Target, a 2Fe-2S iron-sulfur cluster-binding protein from Planktothrix: MDLTSSDSEINSQNNTPEIPVKTATIVFAKSGKTITCTENELILDVAEREGIPIPSSCRSGNCGTCQQKLIEGQIQYNNNPDAAKDLEPGMILTCSAQAINTVVIDA

Starting binder, a nanobody: DVQLVESGGGVVQPGGSLRLSCVASGYTSSIILEGWYRQAPGKEREKVAHIFFDGITEYADSAKGRFTISRDESKNTVYLQMNSLRPEDTAAYYCRALLRSNYRSYWGQGTLVTVSS

In silico complex, binder last:
Amino acid sequence: MDLTSSDSEINSQNNTPEIPVKTATIVFAKSGKTITCTENELILDVAEREGIPIPSSCRSGNCGTCQQKLIEGQIQYNNNPDAAKDLEPGMILTCSAQAINTVVIDA
Amino acid sequence: DVQLVESGGGVVQPGGSLRLSCVASGYTSSIILEGWYRQAPGKEREKVAHIFFDGITEYADSAKGRFTISRDESKNTVYLQMNSLRPEDTAAYYCRALLRSNYRSYWGQGTLVTVSS
Repeated sequence: MDLTSSDSEINSQNNTPEIPVKTATIVFAKSGKTITCTENELILDVAEREGIPIPSSCRSGNCGTCQQKLIEGQIQYNNNPDAAKDLEPGMILTCSAQAINTVVIDA
Repeated sequence: DVQLVESGGGVVQPGGSLRLSCVASGYTSSIILEGWYRQAPGKEREKVAHIFFDGITEYADSAKGRFTISRDESKNTVYLQMNSLRPEDTAAYYCRALLRSNYRSYWGQGTLVTVSS
């Protein structure tokens, strides 16, 4: 049995202080759930951990499968998702979207 | 028709307390949220507090620790308990409801709170 304590996988766990992240609230209006999270969390990730059904496929913002209607509030994308430019007004890509303050999603 | 009627505003000295009430009528089914907003002269309306249909609450930073939003389902009333009031809290306070049935917001006419020495 090889019990090497080699630290070759000691990754970049630096001591840089974490930047404070503001809290956010996501209301999943069809599912009837209100979730408090942070502004750096993706809406799809929050939905999945809370058991809220949102379709997903590519999860990179390329296919549009994760799109949902934004009833209220603002979002920001953590990248430049290609499919966002093709969405109908009022739709967002939950796989790339982070909530700002309070958002209400038709999901 | 949906109606929201606020009461409880007034003039109070710094450090004082007020409880605002918002009585709702004209909707009987689920809401998404109810809340309190305020607007001081020359400023934009800002969120003070929300209470969601499942009872979760959220507060603006300026309200945390001093204000409490609550709901009495039996009276169809939402409250804002305001403690440790400061002159900066002087504003018109508005009740808001966002309805699930049509995704529309409804607002009351407002109640004035003045905090002055």

The site includes target strand residues T25, V27, G32, T34, T102 and V104, helical A29, and loop residues I71, E72 and D106. The binder meets it with I32 in CDR1, F52, F53, D54, I56 and E58 in CDR2, and R96, R100 and Y103 in CDR3, numbered sequentially along the chain. All structures and binding effects here are computed estimates, untested by experiment.

Each mutant carries replacements in the binder and is compared with the reference, the best design so far.

Problem: Could I56->V with Y103->T weaken the interaction with the target?

Solution: Yes, it likely does. I56 rests on target T34, while Y103 lies against target A29, I71 and D106 and hydrogen-bonds to D106. Both new side chains are smaller and may lose reach, but the mutant has no reliable pose, and neither replacement can be singled out.

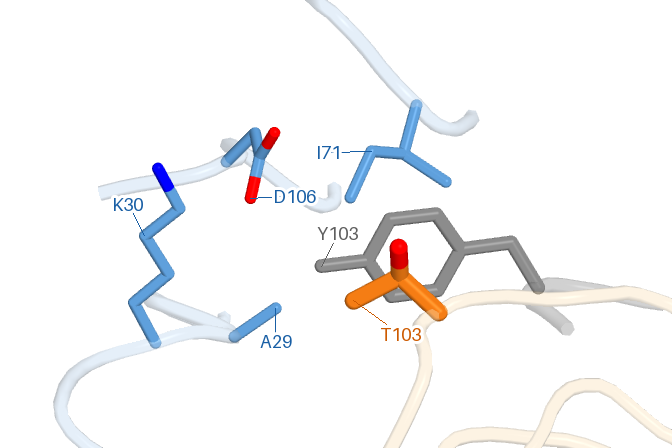
Y103->T near target A29, I71 and D106, with the old side chain gray, the new one orange and target residues blue. Throughout, dashed lines are the polar contacts of just the one model drawn; a bond that most other predictions lack is treated as absent in the text.

Problem: True or false: F52->R makes the nanobody a weaker binder.

Solution: True, it is predicted to be far weaker. F52 covers target T25, V27, T34 and T102, an uncharged patch rich in methyl groups. The model cannot place the mutant with confidence; burying a charge there is probably costly.

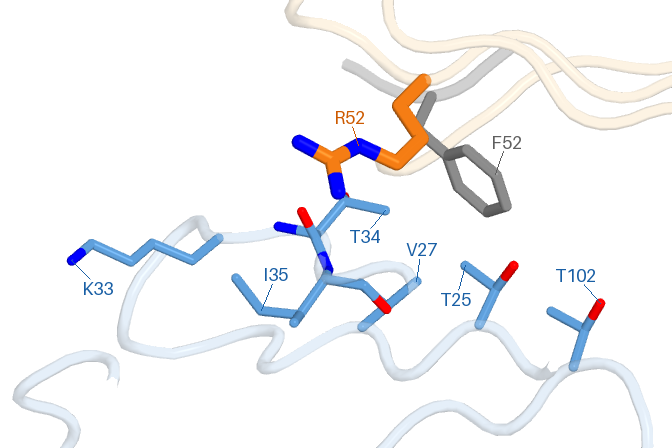
F52->R laid onto the reference pose, near target T25, V27, T34 and T102.

Problem: How should F52->P rank against the reference?

Solution: Far below it in predicted binding, with no dependable pose. Proline cannot span the patch that the phenyl ring covers, and it may also distort the CDR2 backbone.

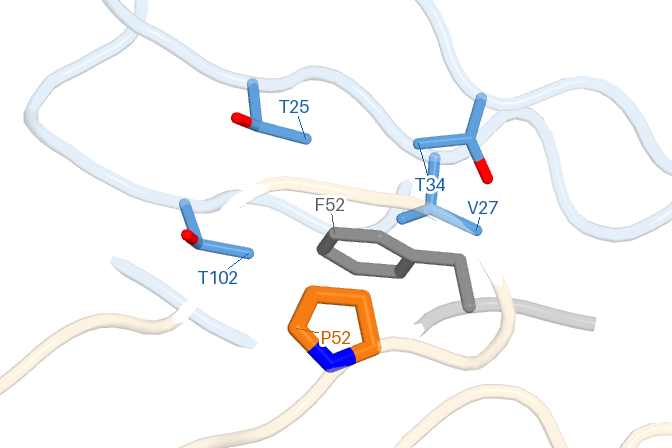
F52->P beside target T25, V27, T34 and T102.

Problem: Is the interaction likely to be reinforced by F52->M?

Solution: No, it is likely undermined, though less than by arginine or proline. The pose is again uncertain. Methionine keeps the nonpolar character, so the loss suggests that the flat, rigid shape of phenylalanine matters too.

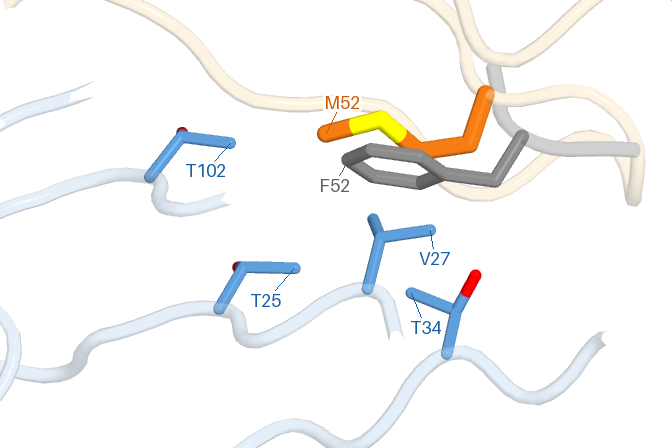
F52->M beside target T25, V27, T34 and T102.

Problem: Explain how R96->N changes binding.

Solution: It leaves predicted binding about as is. The salt bridge to target E72 disappears, as does the hydrogen bond from binder D54 to the target T34 backbone. New contacts may compensate: binder K47 and H50 reach target T102, and binder L98 meets target V104. The reference keeps R96.

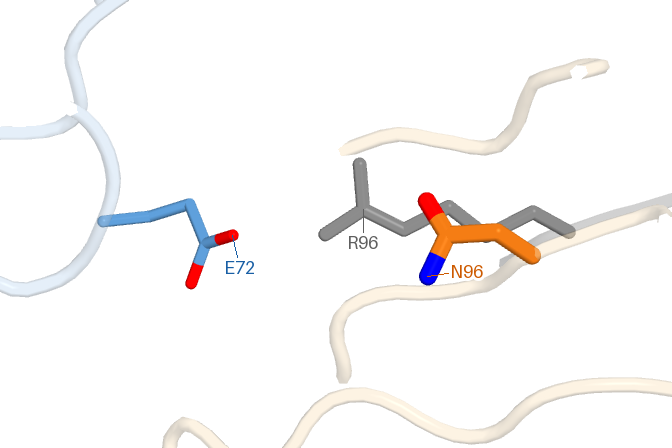
R96->N near target E72.

Problem: Should D54->E with Y103->S be avoided?

Solution: Yes, predicted binding drops. D54 hydrogen-bonds to both the side chain and backbone of target T34, and the longer E54 loses the backbone bond. S103 only grazes target I71 and D106. Binder F52 also leaves target T25, and binder I56 leaves T34. Either replacement could be responsible.

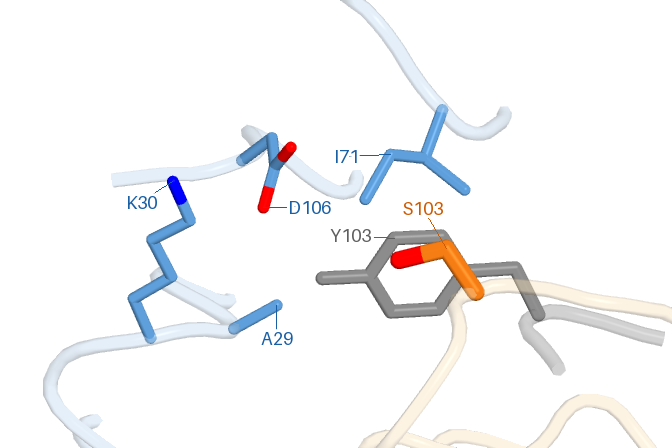
Y103->S near target A29, I71 and D106.

Problem: Could R100->G with Y103->I weaken the interaction?

Solution: Yes, it likely weakens it greatly. R100 hydrogen-bonds to the backbone of target A29, beside the surface that Y103 covers. No trustworthy pose emerges, but removing the arginine side chain and the ring together plausibly strips CDR3 of much of its hold.

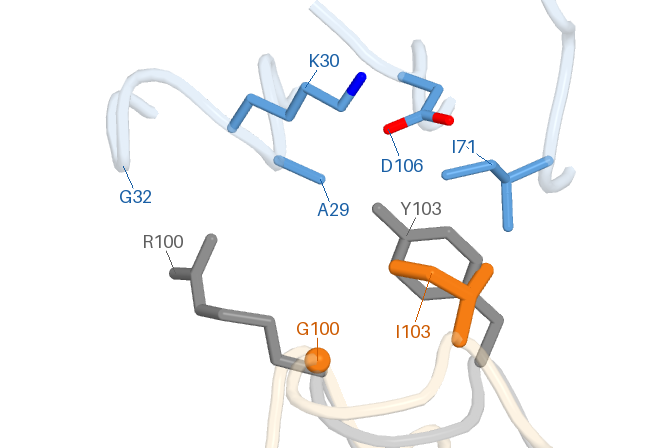
R100->G and Y103->I near target A29, K30, I71 and D106.

Problem: True or false: Y103->I alone makes the nanobody a weaker binder.

Solution: True, it is modeled as weaker, with an uncertain pose. Isoleucine is hydrophobic but probably cannot match the ring's reach across target A29, I71 and D106. The loss is smaller than in the previous mutant, suggesting that R100->G adds a cost of its own.

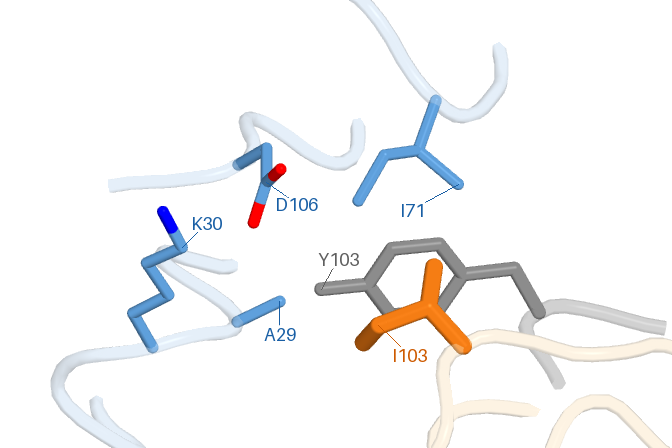
Y103->I near target A29, I71 and D106.

Problem: How should F53->Y with I56->V rank against the reference?

Solution: Above it in predicted binding, so this mutant becomes the reference. Y53 lies over target G32 as F53 did, and V56 still touches target T34. Binder D54 gains contact with target K33. These conservative replacements may let CDR2 settle better along the strand, though neither can take the credit alone.

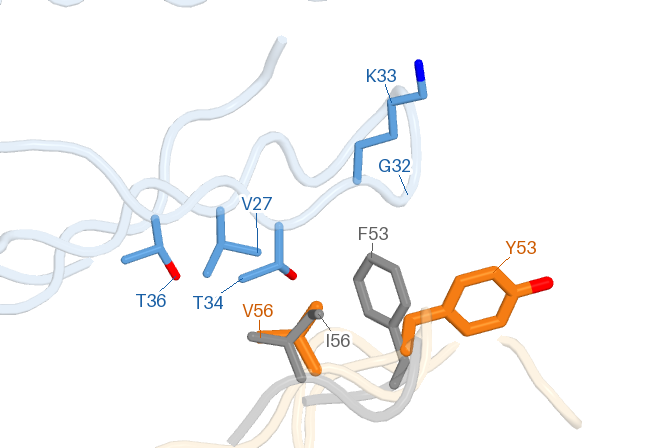
F53->Y and I56->V near target G32, K33 and T34.

Problem: Is the interaction likely to be reinforced by E58->L?

Solution: No, it is likely undermined. E58 hydrogen-bonds to target T25 and T102, whereas leucine merely leans on T25. Binder F52 also loses contact with T25. The threonine hydroxyls at this edge of the patch appear to prefer a polar partner.

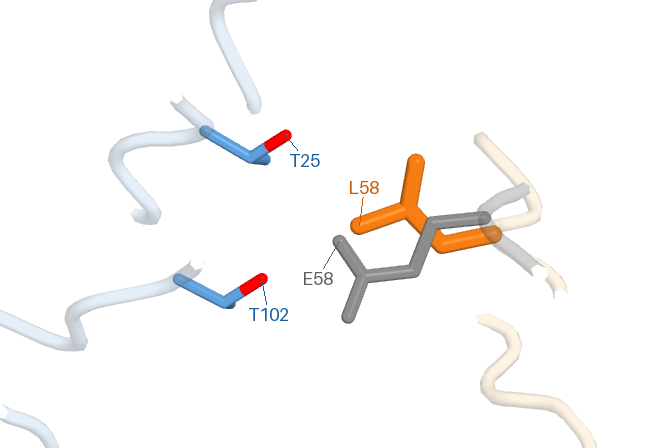
E58->L beside target T25 and T102.

Problem: Explain how F52->V with D54->H changes binding.

Solution: It erodes predicted binding. V52 reaches only target V27, and H54 touches target T34 without the aspartate's hydrogen bonds. Neighboring contacts shift, and a new hydrogen bond from binder H50 to target T102 apparently does not make up for the losses.

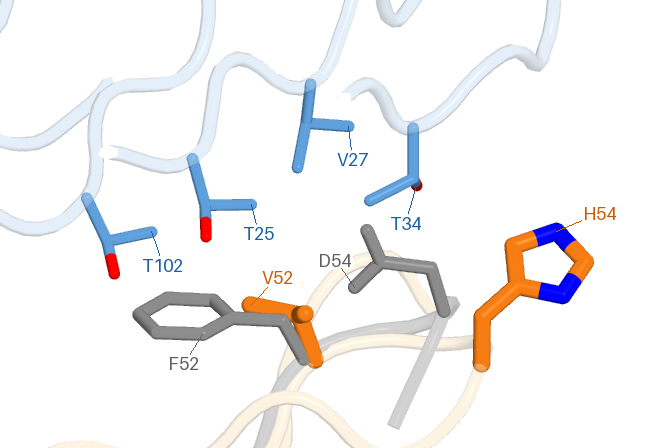
F52->V and D54->H near target T25, V27, T34 and T102, with the old binder laid onto the new pose.

Problem: Should D54->T be avoided?

Solution: Yes, predicted binding drops sharply, and the mutant cannot be placed reliably. D54 sits against target K33 and hydrogen-bonds to T34. Threonine is polar, but it probably cannot reproduce the carboxylate's geometry, and it offers no negative charge near the lysine.

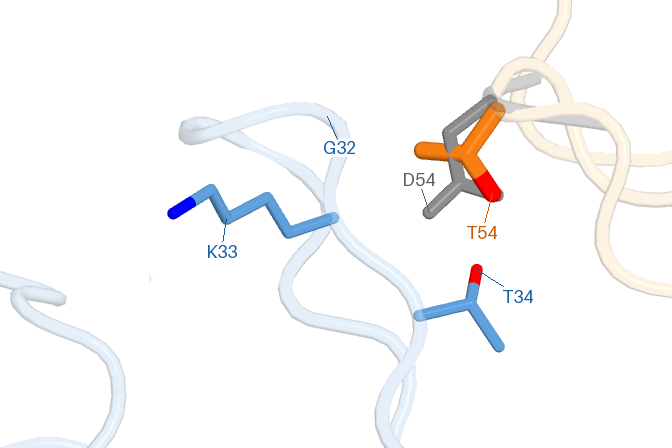
D54->T laid onto the reference pose, near target G32, K33 and T34.

Problem: Could R100->L weaken the interaction?

Solution: Unlikely; it should strengthen it, and this mutant becomes the reference. Arginine bonds to the backbone of target A29 and lies against target K30, while leucine nestles against A29. A nonpolar contact, with no positive charge beside K30, may suit this spot better. The gain comes even though binder F52 loses contact with target T25, E58 its hydrogen bond to T25, and Y103 its hydrogen bond to target D106.

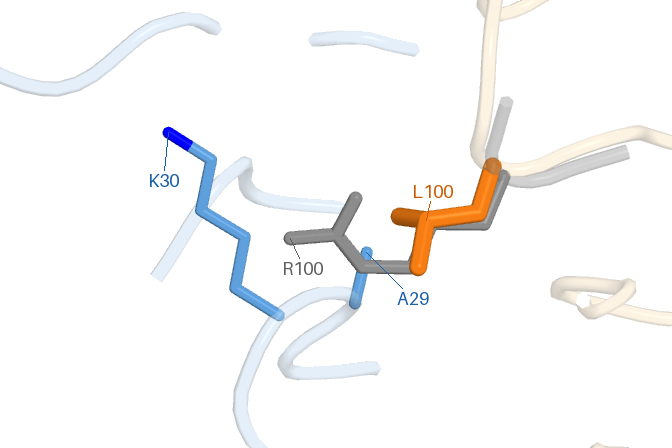
R100->L beside target A29 and K30.

Problem: True or false: Y53->W with D54->Y makes the nanobody a weaker binder.

Solution: True, it is predicted to be much weaker. W53 has no stable contact with the target. Y54 bonds to the backbone of target G32 but gives up the hydrogen bonds to T34, and binder F52 slips off T34 as well. The larger rings together may push CDR2 out of position.

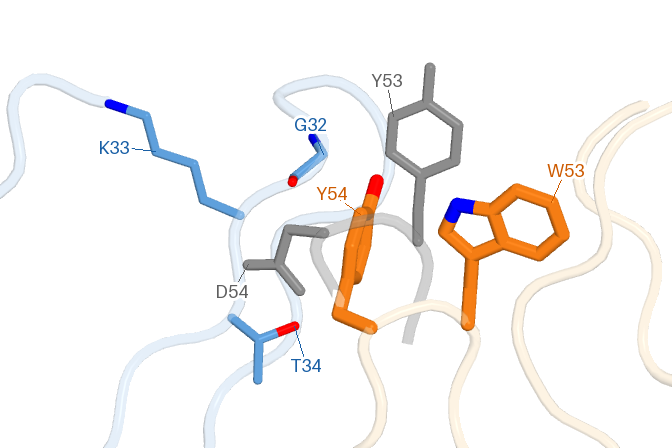
Y53->W and D54->Y near target G32, K33 and T34.

Problem: How should F52->W rank against the reference?

Solution: Far below it in predicted binding. F52 now sits against target V27 and T34, and the tryptophan mutant finds no convincing pose. Being aromatic is apparently not enough, and the larger indole may not fit.

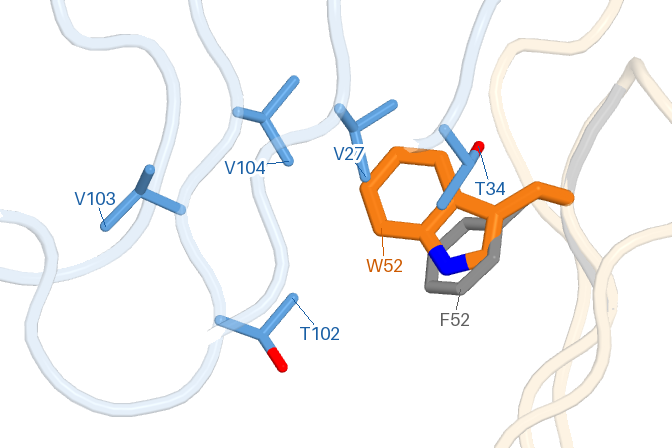
F52->W laid onto the reference pose, near target V27, T34, T102 and V104.

Problem: Is the interaction likely to be reinforced by E34->T with Y53->M?

Solution: No, it is likely left about as is, and the reference stays. Binder position 34, in CDR1, makes no lasting target contact before or after. M53 only brushes target A29 and G32, and binder I32 leaves target V104, at little apparent cost.

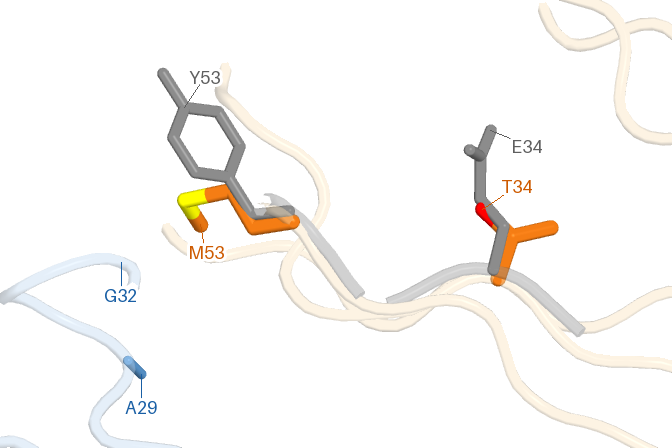
Binder replacements E34->T and Y53->M, with target A29 and G32.

Problem: Explain how I31->S with Y53->M changes binding.

Solution: Predicted binding barely shifts, so neither replacement is kept. Neither I31 nor S31 in CDR1 engages the target steadily, and M53 again just skims target A29 and G32. Together with the previous mutant, this suggests that position 53 does not require a ring.

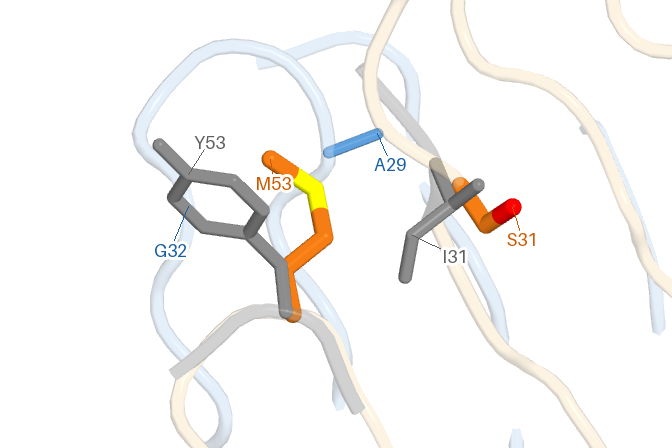
I31->S and Y53->M, with target A29 and G32.

Problem: Should R96->D be avoided?

Solution: Yes, predicted binding falls steeply, with no reliable pose. Aspartate puts a negative charge where arginine pairs with target E72. Since neutral asparagine is tolerated in the starting design, repulsion is a likelier cause than loss of the salt bridge alone.

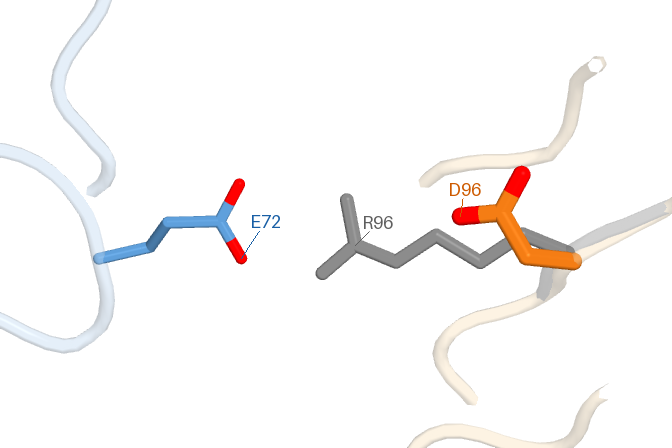
R96->D laid onto the reference pose, near target E72.

Problem: Could Y103->L weaken the interaction?

Solution: Yes, it likely weakens it greatly. Y103 spans target K69, I71 and D106, while leucine reaches only I71, despite some contacts regained in CDR2. Because the reference already lacks the hydrogen bond to D106, the ring's broad coverage is probably what is missed.

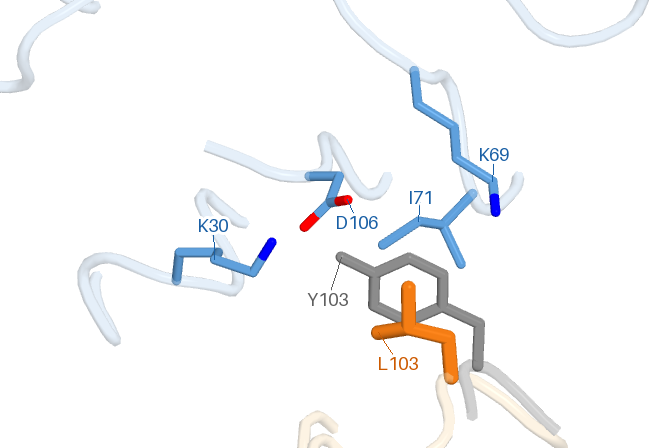
Y103->L near target K69, I71 and D106.

The best design overall carries F53->Y, I56->V and R100->L. It has a confidently modeled interface and is predicted to bind far better than the starting binder.

Final sequence: DVQLVESGGGVVQPGGSLRLSCVASGYTSSIILEGWYRQAPGKEREKVAHIFYDGVTEYADSAKGRFTISRDESKNTVYLQMNSLRPEDTAAYYCRALLLSNYRSYWGQGTLVTVSS

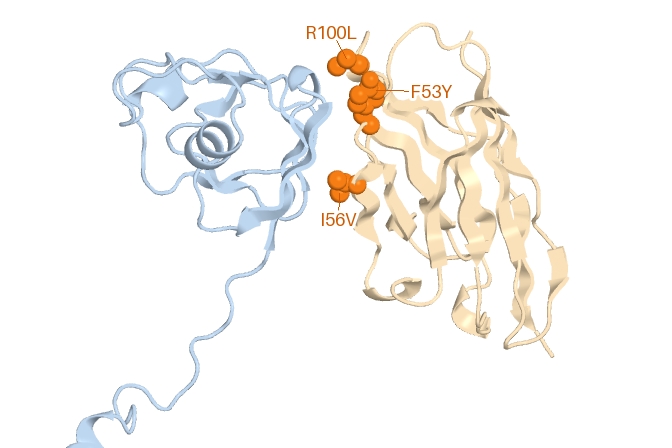
The final complex, with the target pale blue, the binder pale orange and the side chains that differ from the start as orange spheres.

Against this target, the predictions favor an interface carried by binder F52, D54 and Y103, supported by E58. Position 52 wants phenylalanine over target V27 and T34, since smaller, larger, flexible and charged substitutes all fare worse. Position 54 wants aspartate, hydrogen-bonded to target T34 beside K33. Position 103 wants tyrosine's broad ring across target K69, I71 and D106, and position 58 a polar partner, such as glutamate, for target T102.

The predictions also favor leucine at 100 against target A29, and the pairing of Y53 with V56, although methionine appears tolerated at 53. Position 96 can be positive or neutral opposite target E72. The changes to avoid are an acid at 96, a small or aliphatic side chain at 103, leucine at 58, and added bulk at 53 and 54 together.